# Substitutions in a minibinder against a PUA domain-containing protein

The target was a PUA domain-containing protein from Thermoprotei, or possibly a single domain of it. Its binding site combined an exposed strand edge with neighboring helices and loops.

Target sequence: MRRASKLIVKEVTKYLRRLFSNDYLRCINLSEGYLLINEFNELFYVSDERLINVLNDVWVLKPLAAGFHIGWFFRGAEFIPSPALLERLYSCLGVIRGAVEVSDLGVKAFLYGNDILLQSVIKIYKPIEKGMYVSIVDHLDKHVIGIGRSKYGYRELRKLMKFKELEKTLEVVSNVFDLGRYLHEEVTLRPK

The binder had 64 residues and met this site mainly through its second helix and second strand.

Starting binder: MTLEEAIEIVEKALKEKEPPKISPTYSAESLDLIIQILYYYNKGYELVAYDSENGFLIFAKKED

In silico complex, binder last:
């Protein structure tokens, strides 16, 4: 692992500001800790000074993972948030943003690795832009069940939802990372 | 879930060669942690240090 570059910090900050404005700083302050990246493009956050000191002492072991998994960073300035990050921020701030809430059938389909169909969408939470990474939310308990990539913006989704009967099987959010993966024979942390 | 609970769940599942037994009320952070531990163990990494009070863990690969 190594410290994340200024570019990575900038892109993480840009995503969080898009969703929460500066309010996210009450819950996670990237300047008061270490943002770390490993060879698998997985991002971690460490803020406790004692944990930073321990990490420095064991750095010779070439650690792969340390602290809180906040997502992934890929070439081309692409930050993908983890479900854990977004759920923590929703809980801390008392809001849901940048999300698609789905029915029971939508939850089952998504946790099996499938995309979200229009018929499964119960509620959408702005901001949502075409190609944006969004959380997928279970309508029953509001838990984040994974991350998707929206194929449509907020306004277009609102219009599509009004006329669901015309486009029921339209795929509206692609499956990027679902929390059903622990049930699979070969577990992977990599986004699609 | 605590870090120790997550480690115990994963190690038990690997020993028994069965999927982890996880309560349906577990959070996204807990499930992400289970997936992480499973993934890194399957890649031949080991948990070399942890602090459950602060949720700190360190995975490293054993030397060949």
């Amino acid at each position: 692992m190594r410290r994340a570059s200024k570019l990575i910090v900038k892109e993480v900050t840009k995503y969080l500001r898009r969703l929460f404005s500066n309010d996210y700083l009450r819950c996670i302050n990237l300047s008061e800790g270490y943002l770390l990246i490993n060879e698998f493009n997985e991002l971690f956050y460490v803020s406790d000074e004692r944990l930073i000191n321990v990490l420095n002492d064991v750095w010779v072991l070439k650690p792969l993972a340390a602290g809180f998994h906040i997502g992934w960073f890929f070439r081309g300035a692409e930050f993908i948030p983890s479900p854990a990050l977004l759920e923590r921020l929703y809980s801390c701030l008392g809001v849901i943003r940048g999300a698609v809430e789905v029915s029971d059938l939508g939850v089952k389909a998504f946790l099996y690795g499938n995309d979200i169909l229009l018929q499964s969408v119960i509620k959408i939470y702005k901001p949502i832009e075409k190609g944006m990474y969004v959380s997928i939310v279970d309508h029953l308990d509001k838990h984040v069940i994974g991350i998707g990539r929206s194929k449509y913006g907020y306004r277009e989704l609102r219009k599509l939802m009004k006329f669901k009967e015309l486009e029921k099987t339209l795929e509206v959010v692609s499956n990027v990372f679902d929390l059903g993966r622990y049930l699979h024979e070969e577990v992977t942390l990599r986004p699609k | 879930m605590t870090l120790e609970e997550a480690i115990e769940i994963v190690e038990k599942a690997l020993k028994e060669k069965e999927p982890p037994k996880i309560s349906p009320t577990y959070s996204a952070e807990s499930l992400d942690l289970i997936i992480q531990i499973l993934y890194y163990y399957n890649k031949g990494y080991e948990l070399v240090a942890y602090d459950s009070e602060n949720g700190f863990l360190i995975f490293a690969k054993k030397e060949d």

A script chose the substitutions and made each mutant from the incumbent, the best design up to that point. All structures and outcomes were computed, and none was measured by experiment.

1. The first mutant combined P19F and A28L. In a binder loop, P19 had rested on target L183, while A28, in the second helix, had nestled against target P83, E87 and V144. In this variant, the predicted bond with the target was far weaker than in the incumbent. No reliable bound arrangement emerged, so crowding by the larger leucine was only a possible cause.

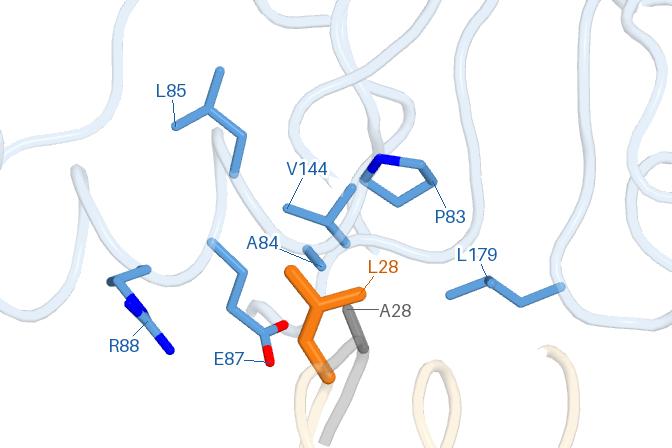
A28L overlaid on the earlier pose near target P83, E87 and V144, with the old side chain gray, the new one orange and target residues blue. In every panel, a dashed line is a polar contact in that particular model; the text follows the consensus of the predictions, so the two can differ.

2. L31R and Q36D changed the second helix, where L31 had touched target L179 and Y182, and Q36 had touched target L189. Predicted affinity went sharply down. The model could not place the binder with confidence. Putting charges beside hydrophobic residues may have been costly, though either substitution could have been responsible.

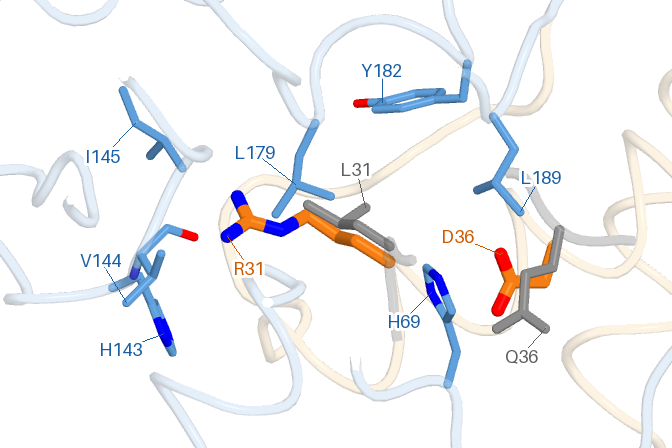
L31R and Q36D overlaid on the earlier pose near target L179, Y182 and L189.

3. A28V replaced the alanine beside target P83, E87 and V144, and Q36G removed the side chain lying on target L189. This variant probably bound much less strongly. Again there was no trustworthy pose. Branched valine may have fitted poorly, and glycine tends to destabilize helices.

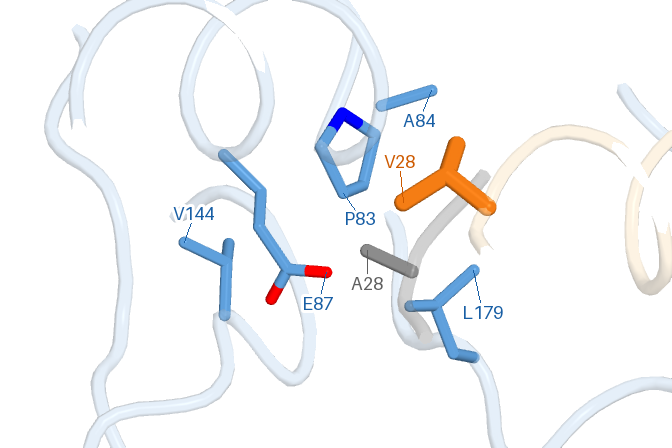
A28V overlaid on the earlier pose near target P83, E87 and V144.

4. D32Q and K43L both fell in the second helix. D32 had hydrogen-bonded to target H69 and touched target A84, while K43 had leaned on target F40. Predicted affinity improved, and this mutant became the incumbent. Q32 kept the bond to H69 and added others to target S82 and the backbone of H69 and A84, while L43 stayed on F40. Glutamine's longer reach and ability to donate hydrogen bonds could explain the gain, but so could a greasier partner for the phenylalanine.

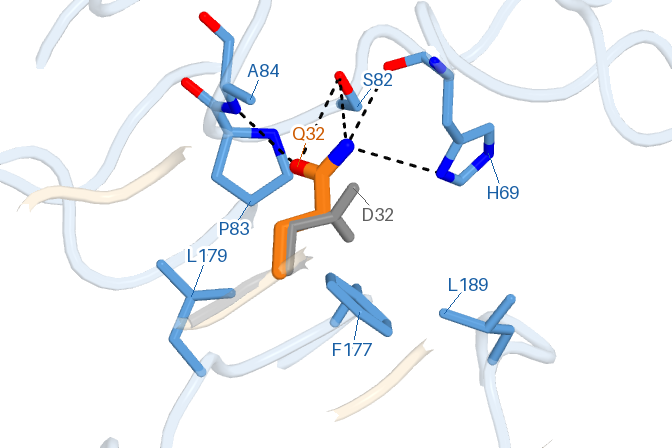
D32Q beside target H69, S82 and A84.

5. Next came E29Y and V48L. Helical E29 had touched target A84 and formed a salt bridge with target R88, and V48, in the first strand, had met target L61. I'd call the pair about neutral for predicted binding, and the incumbent stayed. Y29 gave up the salt bridge but reached target F68, perhaps a fair trade. L48 still met L61, although some backbone pairing between binder and target strands was lost.

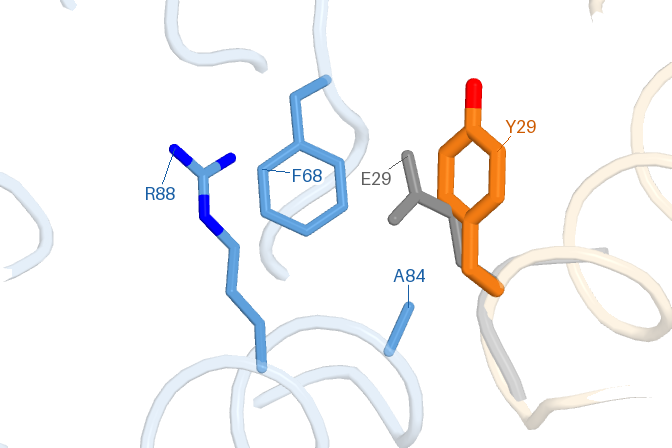
E29Y beside target F68, A84 and R88.

6. I35Y altered a helix residue lying against target L179, R181 and Y182, and A60L altered a second-strand residue touching target L61. Per the model, the pair probably impaired recognition severely. Y35 hydrogen-bonded to the backbone of Y182 but left L179 and R181, and binder P20 and I22 also came off Y182. L60 added target P63. The extra bulk may have disturbed a close fit.

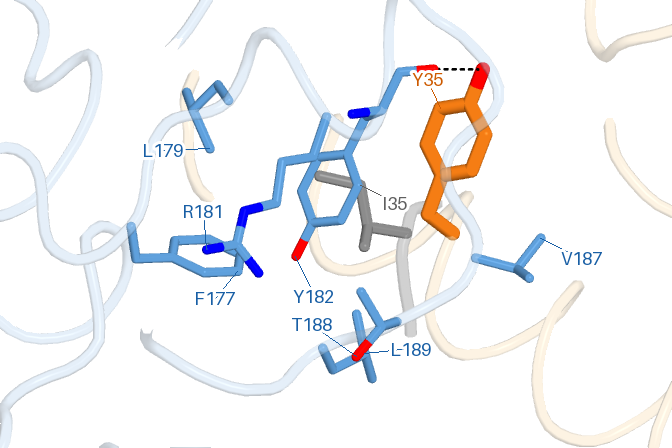
I35Y among target L179, R181 and Y182.

7. E29V replaced the binder's partner for target R88, and Q36L replaced the glutamine on target L189. In this variant, the modelled bond was weaker than in the incumbent. L36 added contacts with target F44 and H69, while V29 kept only target A84. Losing the salt bridge was probably not the whole story, since the E29Y mutant had tolerated that. Valine's poor fit to helices may have contributed.

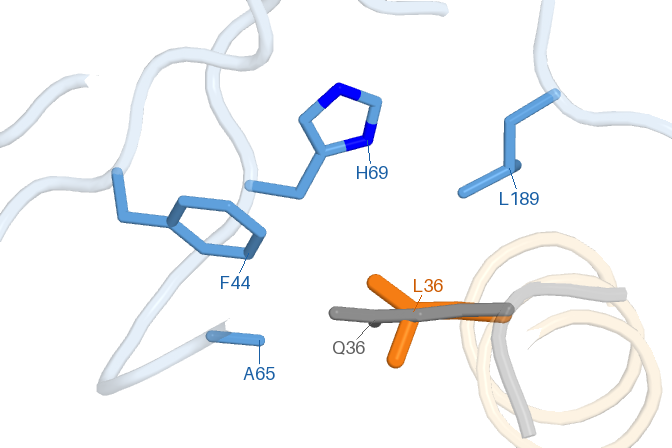
Q36L near target F44, H69 and L189.

8. L31K changed the helix leucine on target L179, and F56Y changed a second-strand ring on target L51 and V54. Computed affinity dropped steeply. K31 still reached L179, but Y56 lost V54, and binder Q32 lost its bond to target S82. Both substitutions brought polar groups to hydrophobic surfaces, a plausible source of the penalty.

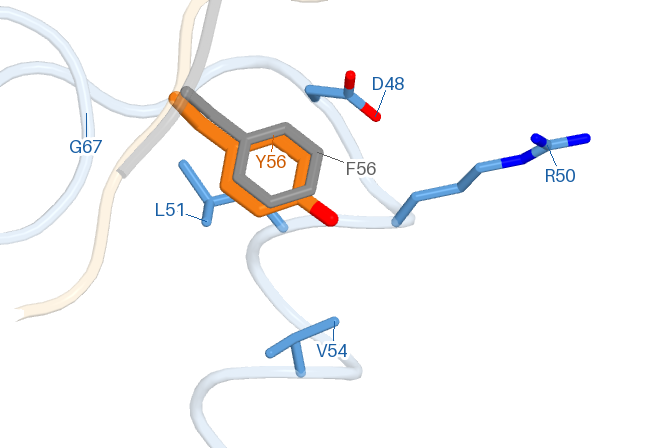
F56Y near target L51 and V54.

9. L57I and A60S sat in the second strand, where L57 had paired backbone to backbone with target G67 and A60 had touched target L61. The variant probably bound about as strongly and was not kept. I57 only grazed the target strand, whereas S60 hydrogen-bonded to the backbone of L61 and binder Y45 gained a bond to target E39. Gains and losses may have cancelled.

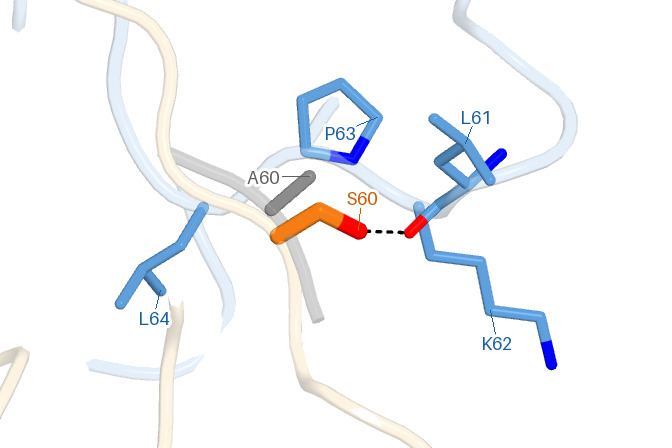
A60S beside target L61, K62 and P63.

10. L31V shortened the helix residue on target L179, and Q32F replaced the glutamine bonded to target H69, S82 and A84. Predicted affinity held roughly steady, leaving the incumbent in place. V31 touched target L179 and Y182, and F32 lay across a broad patch including target H69, W72, P83 and F177. Aromatic packing seemingly made up for the lost hydrogen bonds.

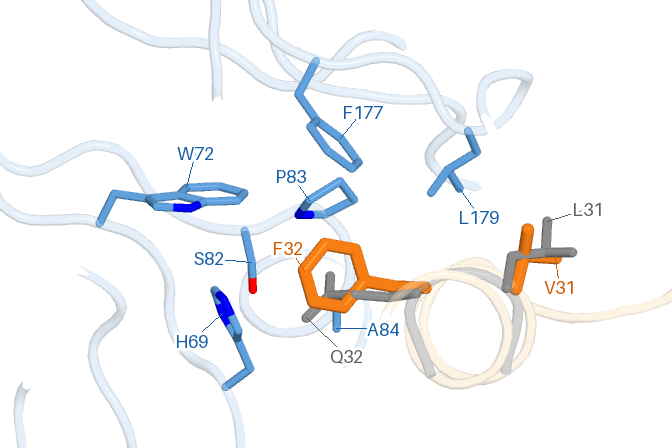
Q32F and L31V among target H69, W72, F177 and L179.

11. Y40R came with I58A. Helical Y40 had hydrogen-bonded to target E42 and touched target L64, A65 and L189, while I58, in the second strand, had contacted target L51, V54, L55, V58 and A66. I'd call this a heavy loser for predicted binding. R40 made a salt bridge with E42 but otherwise held only A65, and A58 retained only A66. The charge pair apparently could not repay so much lost hydrophobic packing.

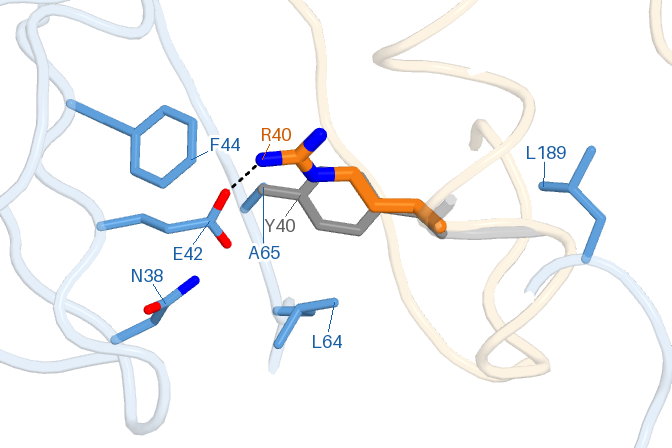
Y40R near target E42, L64 and A65.

12. A49F enlarged a first-strand residue that had only brushed target V54, and L57Y changed the second-strand residue paired with target G67. Per the model, they probably enhanced recognition, and the mutant became the incumbent. F49 settled against target L51 and V54, Y57 hydrogen-bonded to the backbone of G67, and binder K61 gained a backbone bond with target L61. Fuller coverage of the hydrophobic target helix was a likely benefit, though neither substitution was tested alone.

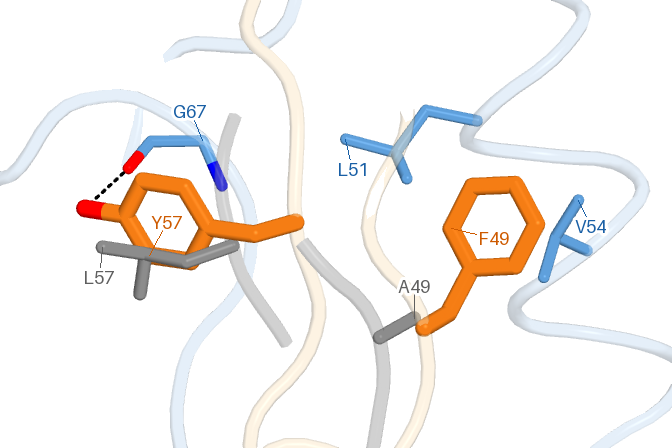
L57Y and A49F with target L51, V54 and G67.

13. A28N and I35V returned to the second helix. A28 had sat against target P83, E87 and V144, and I35 against target L179, R181 and Y182. Here the predicted bond was far weaker than in the incumbent. N28 bonded to the backbone of V144 but lost P83 and the alanine's backbone bond to E87, while V35 kept only Y182. A larger residue at one position and a smaller one at the other may have unseated the helix.

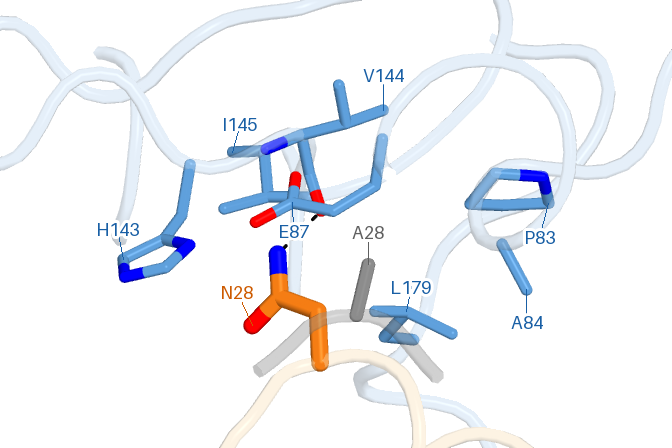
A28N among target P83, E87, V144 and L179.

14. F49L and A60G trimmed both strands, where F49 had covered target L51 and V54 and A60 had touched target L61 and P63. Computed affinity came out essentially flat, and the incumbent stayed. Both new residues made only glancing contact, and binder I58 lost target V54 and V58. The contacts did not explain this tolerance, which cautioned against crediting F49 alone for the earlier gain.

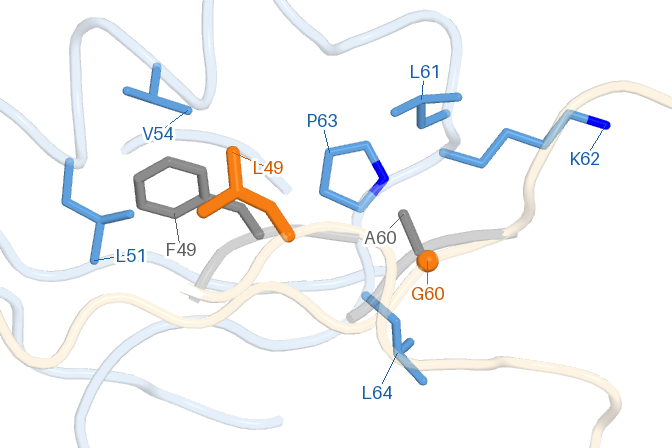
A60G and F49L with target L51, V54, L61 and P63.

15. Y39L was paired with F59T. Helical Y39 had hydrogen-bonded to target E42 and lain along target V187, T188 and L189, while the strand backbone at F59 had paired with target L64 and A65. The variant probably bound far less strongly. T59 preserved the pairing, but L39 lost E42 and T188, and binder L38 came off target Y182. That pointed toward the missing tyrosine without clearing F59T.

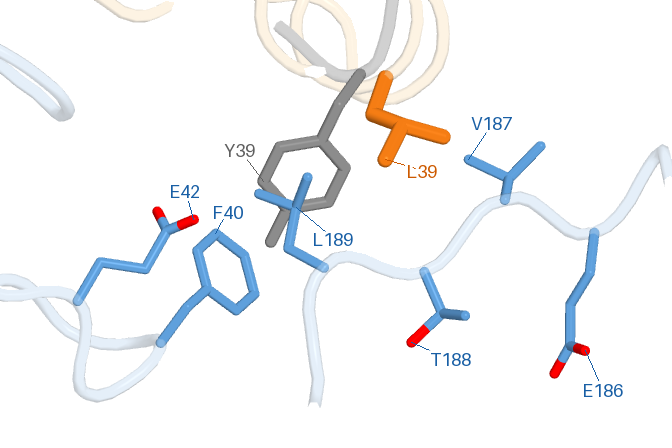
Y39L near target E42, V187, T188 and L189.

16. A28L replaced the helix alanine tucked against target P83, E87 and V144, and L31S replaced the leucine on target L179. Predicted affinity declined greatly. L28 moved to target I145 and L179, S31 made no consistent contact, and binder Q32 lost its bonds to target S82 and A84. Leucine was probably too large for the alanine's niche, and serine may have been too small and polar to cover L179.

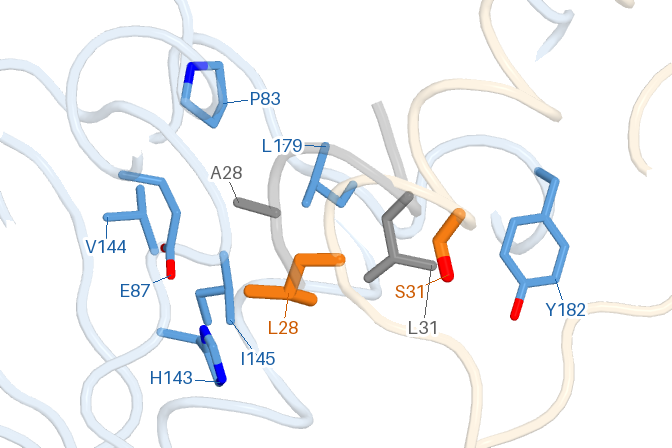
A28L and L31S near target P83, E87, I145 and L179.

The best design was mutant 12, which carried D32Q, K43L, A49F and L57Y. Its modelled interface was confident, and its predicted binding was far better than that of the starting binder.

Final binder: MTLEEAIEIVEKALKEKEPPKISPTYSAESLQLIIQILYYYNLGYELVFYDSENGFYIFAKKED

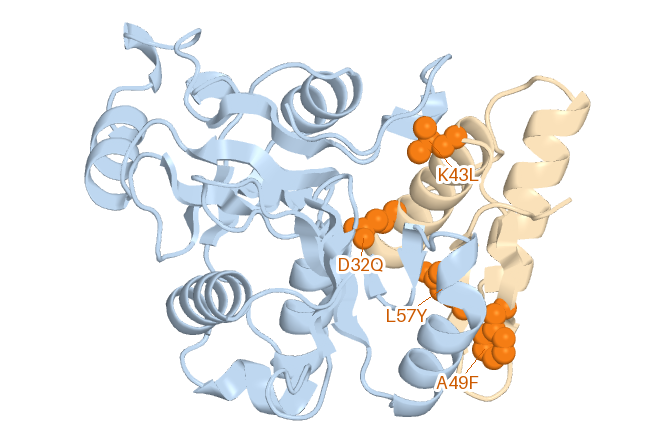
The final complex, with the target pale blue, the binder pale orange and side chains that differ from the start as orange spheres.

Because substitutions came in pairs, the lessons for single positions are inferences. Along the binder's second helix, the predictions favored a small alanine at 28, against target P83, E87 and V144, and a hydrophobic residue at 31, on target L179. Position 32 suited either a hydrogen-bonding glutamine or, alongside V31, a broadly packing phenylalanine. The best design also kept isoleucine at 35 against target L179 and Y182, tyrosines at 39 and 40, and leucine at 43 on target F40.

On the strand side, the predictions favored backbone hydrogen bonds along target L61 to G67, with binder F56 and I58 covering the hydrophobic helix around target L51. Aromatic residues at binder positions 49 and 57 helped together, although leucine was tolerated at 49, and position 60 accepted alanine, serine or glycine. The changes to avoid, going by the mutants predicted to fare worst, were added bulk at 28 or 60, charged or polar residues at 31, resizing 35, and stripping away the large packing side chains at 39, 40 and 58.